A phenylalanine on a β-strand sat in the middle of the site addressed on this target, a DUF1508 domain-containing protein from Flavobacteriia. Facing it was a 64-residue minibinder. All structures and binding outcomes described here were predicted by computer, and none was measured.

Target sequence: MSAFIISKRINDEYKFEFTSRRGKVIFTSNNFELKFECEDEIEFLKATVGDAVFLKFKSSRGKFFFRLIIHDKEMAISRKYTTQLLLQKGIDEIIKYASKSEILDFSNNDFTFFDDLEQEQ

Starting binder sequence: MIIVKIFPIGKDEWEAEIYTDKGMDTLPIPNKYELKVSIRWLKREAKKKGLPIEFLWYASKEDQ

Structure prediction before any mutation:
Amino acid sequence: MSAFIISKRINDEYKFEFTSRRGKVIFTSNNFELKFECEDEIEFLKATVGDAVFLKFKSSRGKFFFRLIIHDKEMAISRKYTTQLLLQKGIDEIIKYASKSEILDFSNNDFTFFDDLEQEQ
Amino acid sequence: MIIVKIFPIGKDEWEAEIYTDKGMDTLPIPNKYELKVSIRWLKREAKKKGLPIEFLWYASKEDQ
Repeated sequence: MSAFIISKRINDEYKFEFTSRRGKVIFTSNNFELKFECEDEIEFLKATVGDAVFLKFKSSRGKFFFRLIIHDKEMAISRKYTTQLLLQKGIDEIIKYASKSEILDFSNNDFTFFDDLEQEQ
Repeated sequence: MIIVKIFPIGKDEWEAEIYTDKGMDTLPIPNKYELKVSIRWLKREAKKKGLPIEFLWYASKEDQ
């Protein structure tokens, strides 16, 4: 199932990630000082995903990623993809499922994502 | 310093080459609305990083 995952970084700031139905992170939000700011951003994103602009970059290392922009606000940055086809599949997942995805709050659990780790494809 | 080279690639279509000290990223811009969004995003990023930014508008890639 696609889901928004709230977690707490090592610096006590909150973030959310959107995951595919296969459990892979598609994008990661900015940091938030307060959990309700993080929660509010998720609800805003879910309500406004139809207005999203995906700036689809190709990096100098040949990786593909997008920045998610809604109403001139950068909402998130995607993980790095090896192909444009895989990038587009991630975008399609957001368009189809983000508005109806559940929110899972792991910010009070021992299950953690390390802030200094990024996944690359 | 951020240098942005903008090339037309079709009617109302562009490609941006974005040069920074980390290298060059490309950004296809498929319509006028995304051009506006892209320019505003780039200006905002430069401001956040405290870096000067320069936009270079080309008639074609042949002009490089």

In the starting model, that phenylalanine, F57, lay against binder residues I18, L27 and W41. The binder's third strand ran alongside target residues K56 to S60, while its first helix covered target V53, L55 and I69 and reached toward D72 and E74. Each round made one mutation in the template, meaning the best design up to that point.

## Round 1: M24L

M24L came out behind in the prediction, and the starting design remained the template. On the binder's third strand, M24 had formed a backbone hydrogen bond with target S60. The leucine variant could not be placed on the target with confidence. Leucine offers the same backbone groups, so its shorter, branched side chain may have been the difficulty.

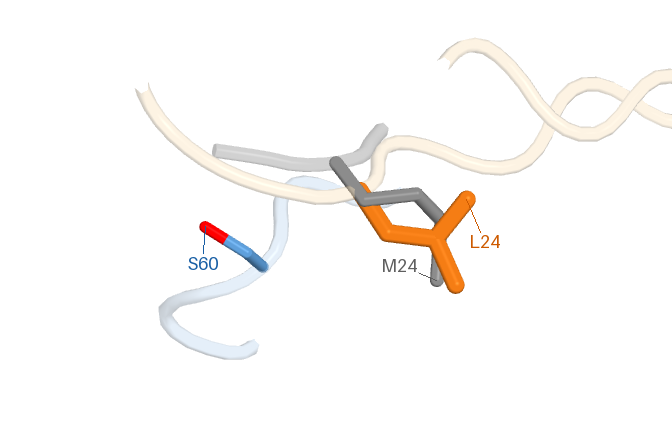
Binder mutation M24L, with the old side chain in gray, the new one in orange and target S60 in blue. The close-ups each come from a single predicted structure, whose polar contacts are dashed; the text follows the consensus of the predictions, so the two can differ.

## Round 2: S38A

With S38A, in the first helix, the design came out far ahead in the prediction and became the template. Serine and alanine each only grazed target L55, so the contacts did not explain the gain. Alanine favors a helix more than serine does and has no hydroxyl to satisfy beside a nonpolar surface, either of which may have helped.

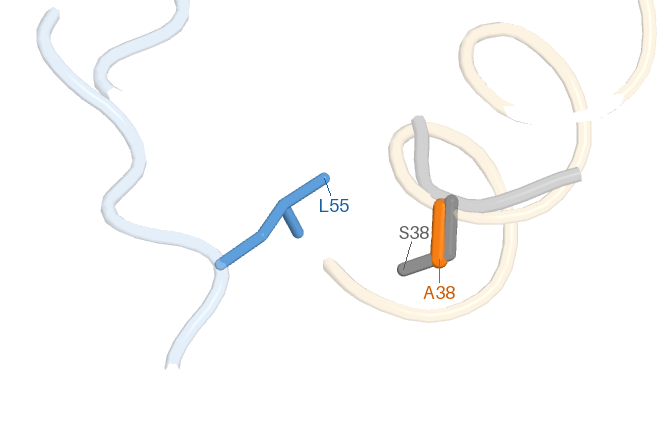
Binder mutation S38A beside target L55.

## Round 3: V37M

The prediction put V37M far behind the template. From the helix, V37 had rested against target V53 and I69, whereas methionine gave no reliable model of the complex. A compact valine probably suited this hydrophobic patch in a way that a long, flexible side chain could not.

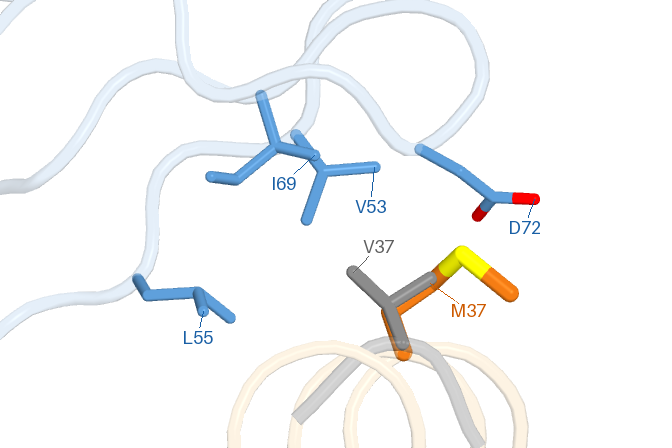
Binder mutation V37M with target V53, L55, I69 and D72.

## Round 4: D25E

D25E, on the third strand, also fell far behind in the prediction and was dropped. Aspartate had lain against target S59, while glutamate reached target F57 and F65 instead. The charge was unchanged, but the extra methylene may have carried it into aromatic surroundings that poorly accommodate a carboxylate.

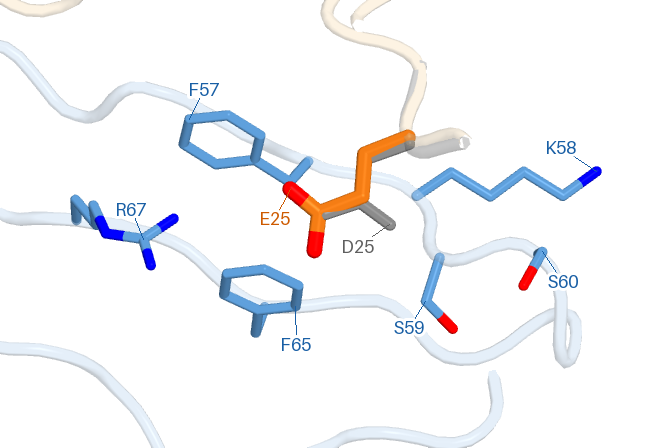
Binder mutation D25E with target residues including F57, S59 and F65.

## Round 5: T26P

T26P left the design far behind the template in the prediction. The backbone of T26 had hydrogen-bonded to that of target K58, and with proline no trustworthy bound arrangement emerged. Proline lacks an amide hydrogen and restricts backbone angles, so it likely disrupted the pairing of the two strands.

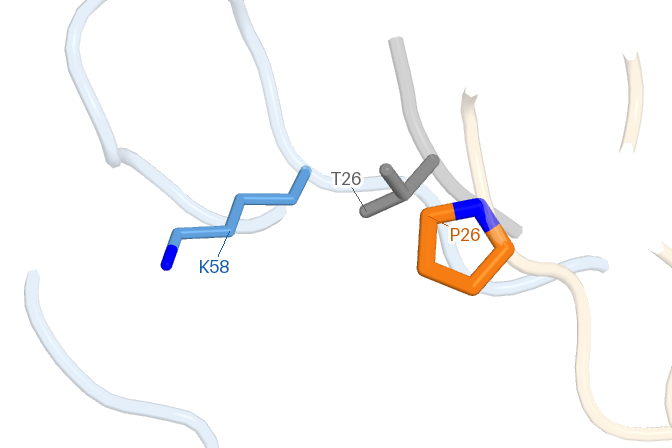
Binder mutation T26P beside target K58.

## Round 6: P28S

P28S came out ahead in the prediction and was carried forward with S38A. Proline, further along the third strand, had only brushed target K56, but serine formed a backbone-to-backbone hydrogen bond with it. Removing proline plausibly let the strand pairing extend, a benefit that appeared to outweigh the loss of packing between binder D25 and target S59.

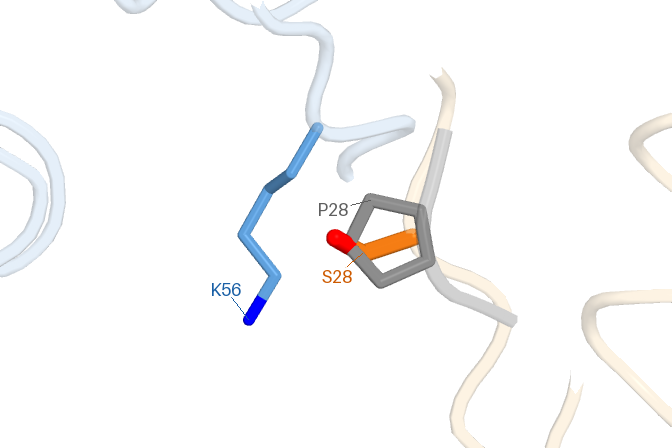
Binder mutation P28S next to target K56.

## Round 7: T26D

T26D finished about level with the template in the prediction and was not kept. Aspartate preserved the main-chain hydrogen bond that threonine had made with target K58. This suggested that the position worked largely through its backbone and could accept another small, polar side chain.

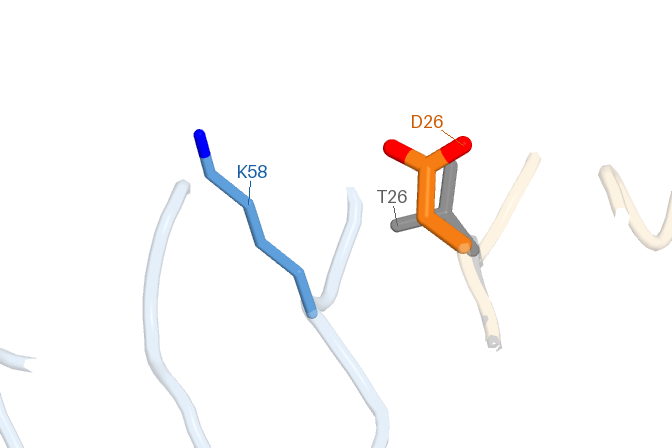
Binder mutation T26D with target K58.

## Round 8: L42A

The helix mutation L42A moved the design ahead in the prediction and joined the template. Neither leucine nor alanine touched the target consistently, and binder D25 lost a hydrogen bond to the backbone of target S60. The contacts therefore did not account for the improvement, although a smaller side chain might have changed how the helix settled within the binder.

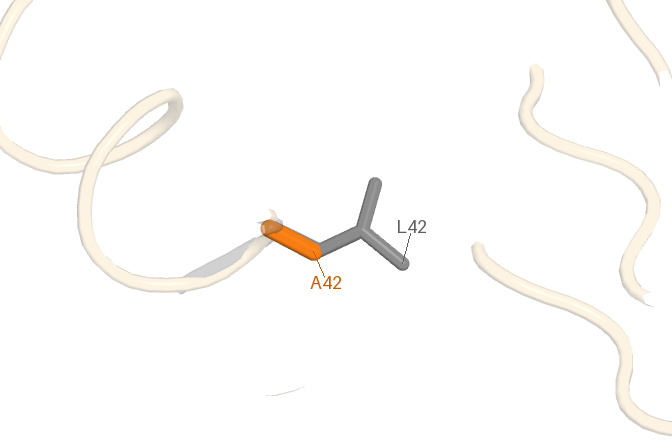
Binder mutation L42A, with no target residue near enough to be drawn.

## Round 9: T26I

In the prediction, T26I came out behind, so threonine stayed. The backbone hydrogen bond to target K58 was present before and after, leaving no lost contact to blame. Isoleucine is β-branched like threonine and generally suits strands. Since aspartate had been tolerated, a preference for a polar side chain here was a reasonable inference.

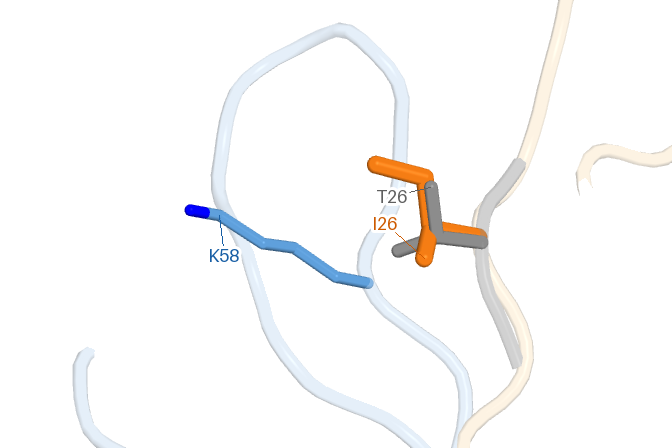
Binder mutation T26I alongside target K58.

## Round 10: R44Y

R44Y made little difference to the prediction, and the template was unchanged. Arginine had reached from the helix to hydrogen-bond with the backbone of target D72, while tyrosine made no lasting target contact. That bond apparently contributed little, as is common where water can compete for polar groups.

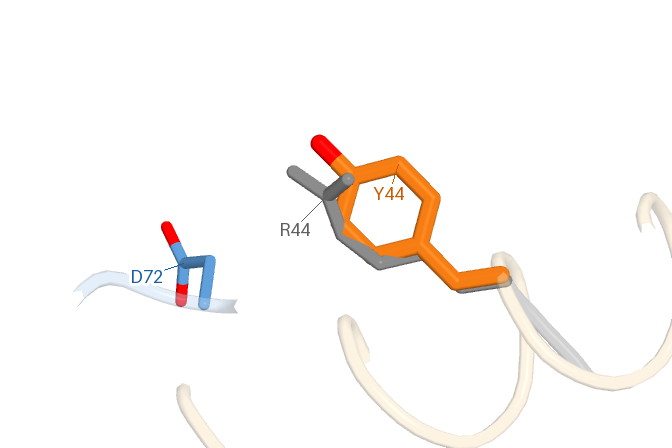
Binder mutation R44Y with target D72.

## Round 11: E34S

E34S landed far behind the template in the prediction. Glutamate, on the helix, had packed against target V53, whereas serine lost that contact and merely skimmed target L55. The methylene groups of a charged residue can cover nonpolar surface, and serine was probably too short to do so. Its weaker helix preference may have added to the cost.

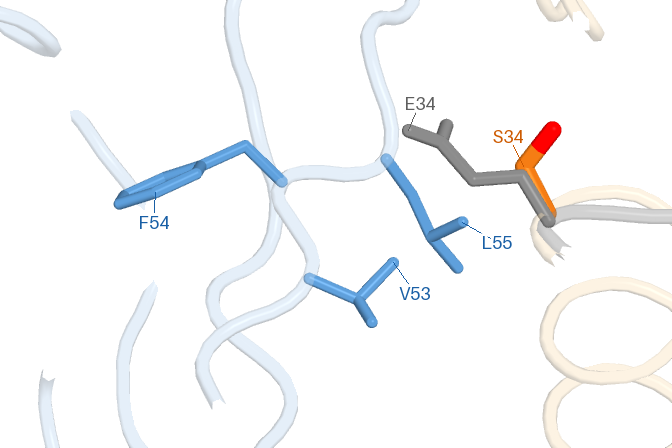
Binder mutation E34S with target V53, F54 and L55.

## Round 12: W41Y

The variant carrying W41Y came out far behind in the prediction and was set aside. Both aromatic side chains packed from the helix against target L55, F57 and R67, but tryptophan hydrogen-bonded to target E74 and tyrosine to R67. Binder I18 also lost its contact with F57. The larger indole ring seemed to fit this surface better, donating a hydrogen bond to the acid while supporting the packing around F57.

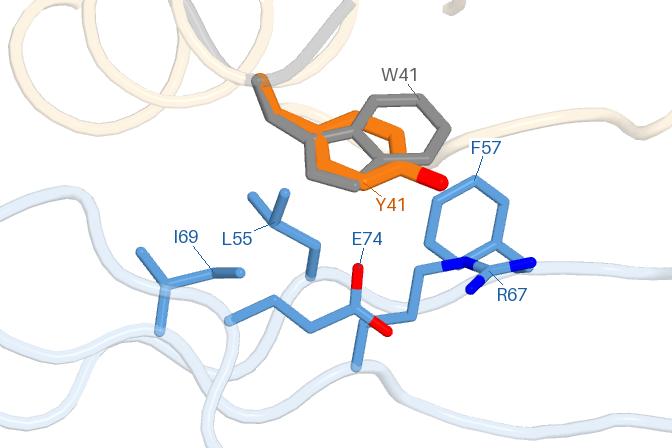
Binder mutation W41Y among target L55, F57, R67, I69 and E74.

## Round 13: R40A

R40A came out neither clearly ahead nor behind in the prediction, and arginine was retained. This helix residue had leaned on target D72 and formed a salt bridge with it, while alanine hardly reached it. The attraction may have been offset by the cost of desolvating two charges and ordering a long side chain.

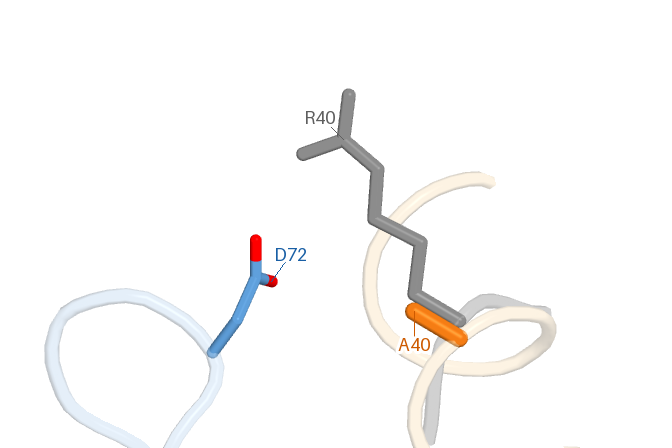
Binder mutation R40A near target D72.

## Round 14: D63N

The prediction had D63N roughly even with the template, which stayed as it was. In a loop near the binder's C-terminus, neither aspartate nor asparagine held any persistent contact with the target. Removing a charge there presumably left the interface undisturbed.

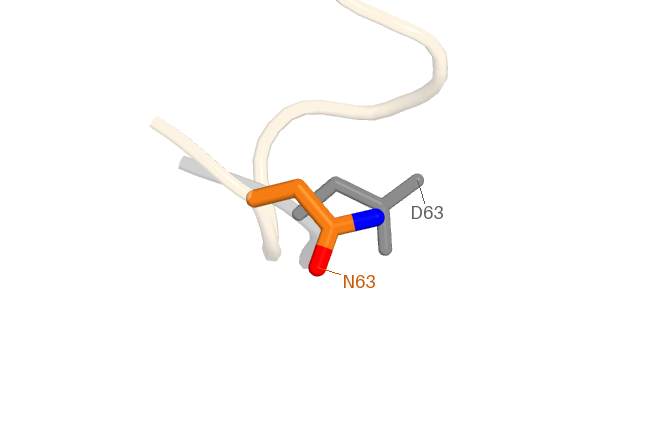
Binder mutation D63N, with no target residue close enough to appear.

## Round 15: Y33V

Y33V fell behind in the prediction and was not adopted. Tyrosine had extended from the helix onto target V53, and valine kept no regular contact with the target. The shorter side chain likely left part of that nonpolar patch uncovered, and its β-branching may also have suited the helix less well.

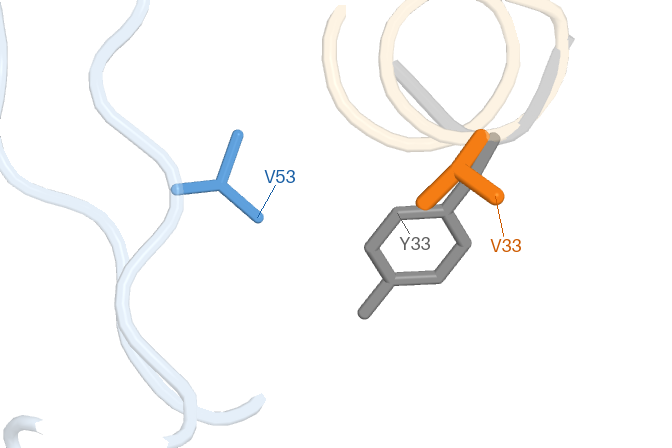
Binder mutation Y33V with target V53.

## Round 16: D25P

D25P came out far behind the template in the prediction. By this stage, D25 made only glancing contacts with target F57, K58, S59, S60 and F65, yet with proline the complex could not be modelled confidently. The position lay between two binder residues paired with the target's backbone, so proline probably distorted the strand that held them in register.

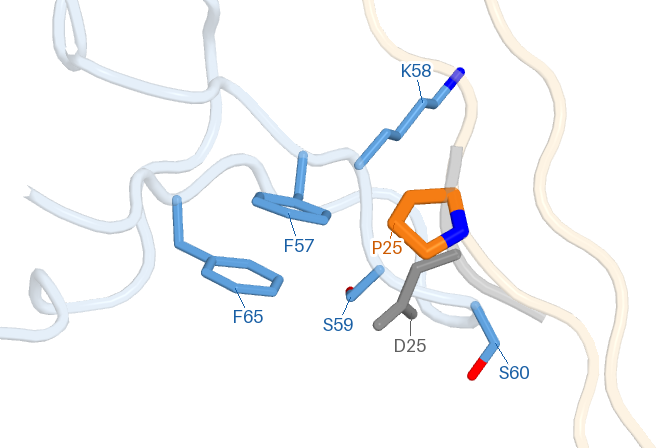
Binder mutation D25P with target F57, K58, S59, S60 and F65.

## The best design

The best design of the series combined S38A, P28S and L42A. It came out far ahead of the starting design in the prediction, and its interface was modelled with confidence.

Final binder sequence: MIIVKIFPIGKDEWEAEIYTDKGMDTLSIPNKYELKVAIRWAKREAKKKGLPIEFLWYASKEDQ

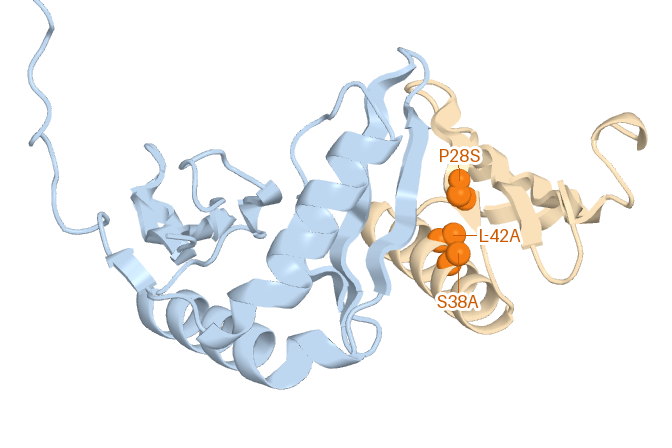
The whole final complex, with the target in pale blue, the binder in pale orange and the side chains that differ from the start as orange spheres.

## What the target wanted from a binder

The predictions favored an uninterrupted binder strand, with M24, T26 and S28 pairing through their backbones with target S60, K58 and K56. Proline was a residue to avoid at binder positions 25, 26 and 28. Side chains still mattered along this strand: methionine was preferred to leucine at 24, aspartate to glutamate at 25, and a small polar residue to isoleucine at 26.

They also favored closely fitted coverage of the target's nonpolar surface. That meant a compact valine at binder position 37 against target V53 and I69, side chains long enough to reach V53 at positions 33 and 34, and tryptophan at 41 to span target L55, F57 and R67 while bonding to E74. Binder I18 and L27 completed the packing around F57, although neither was varied.

Within the binder's helix, alanine was favored over serine at 38 and over leucine at 42, despite little or no target contact. Either arginine facing target D72, at 40 or 44, could be replaced singly with little predicted effect. The features most worth protecting for predicted binding were the strand pairing and the close fit over target V53, L55 and F57.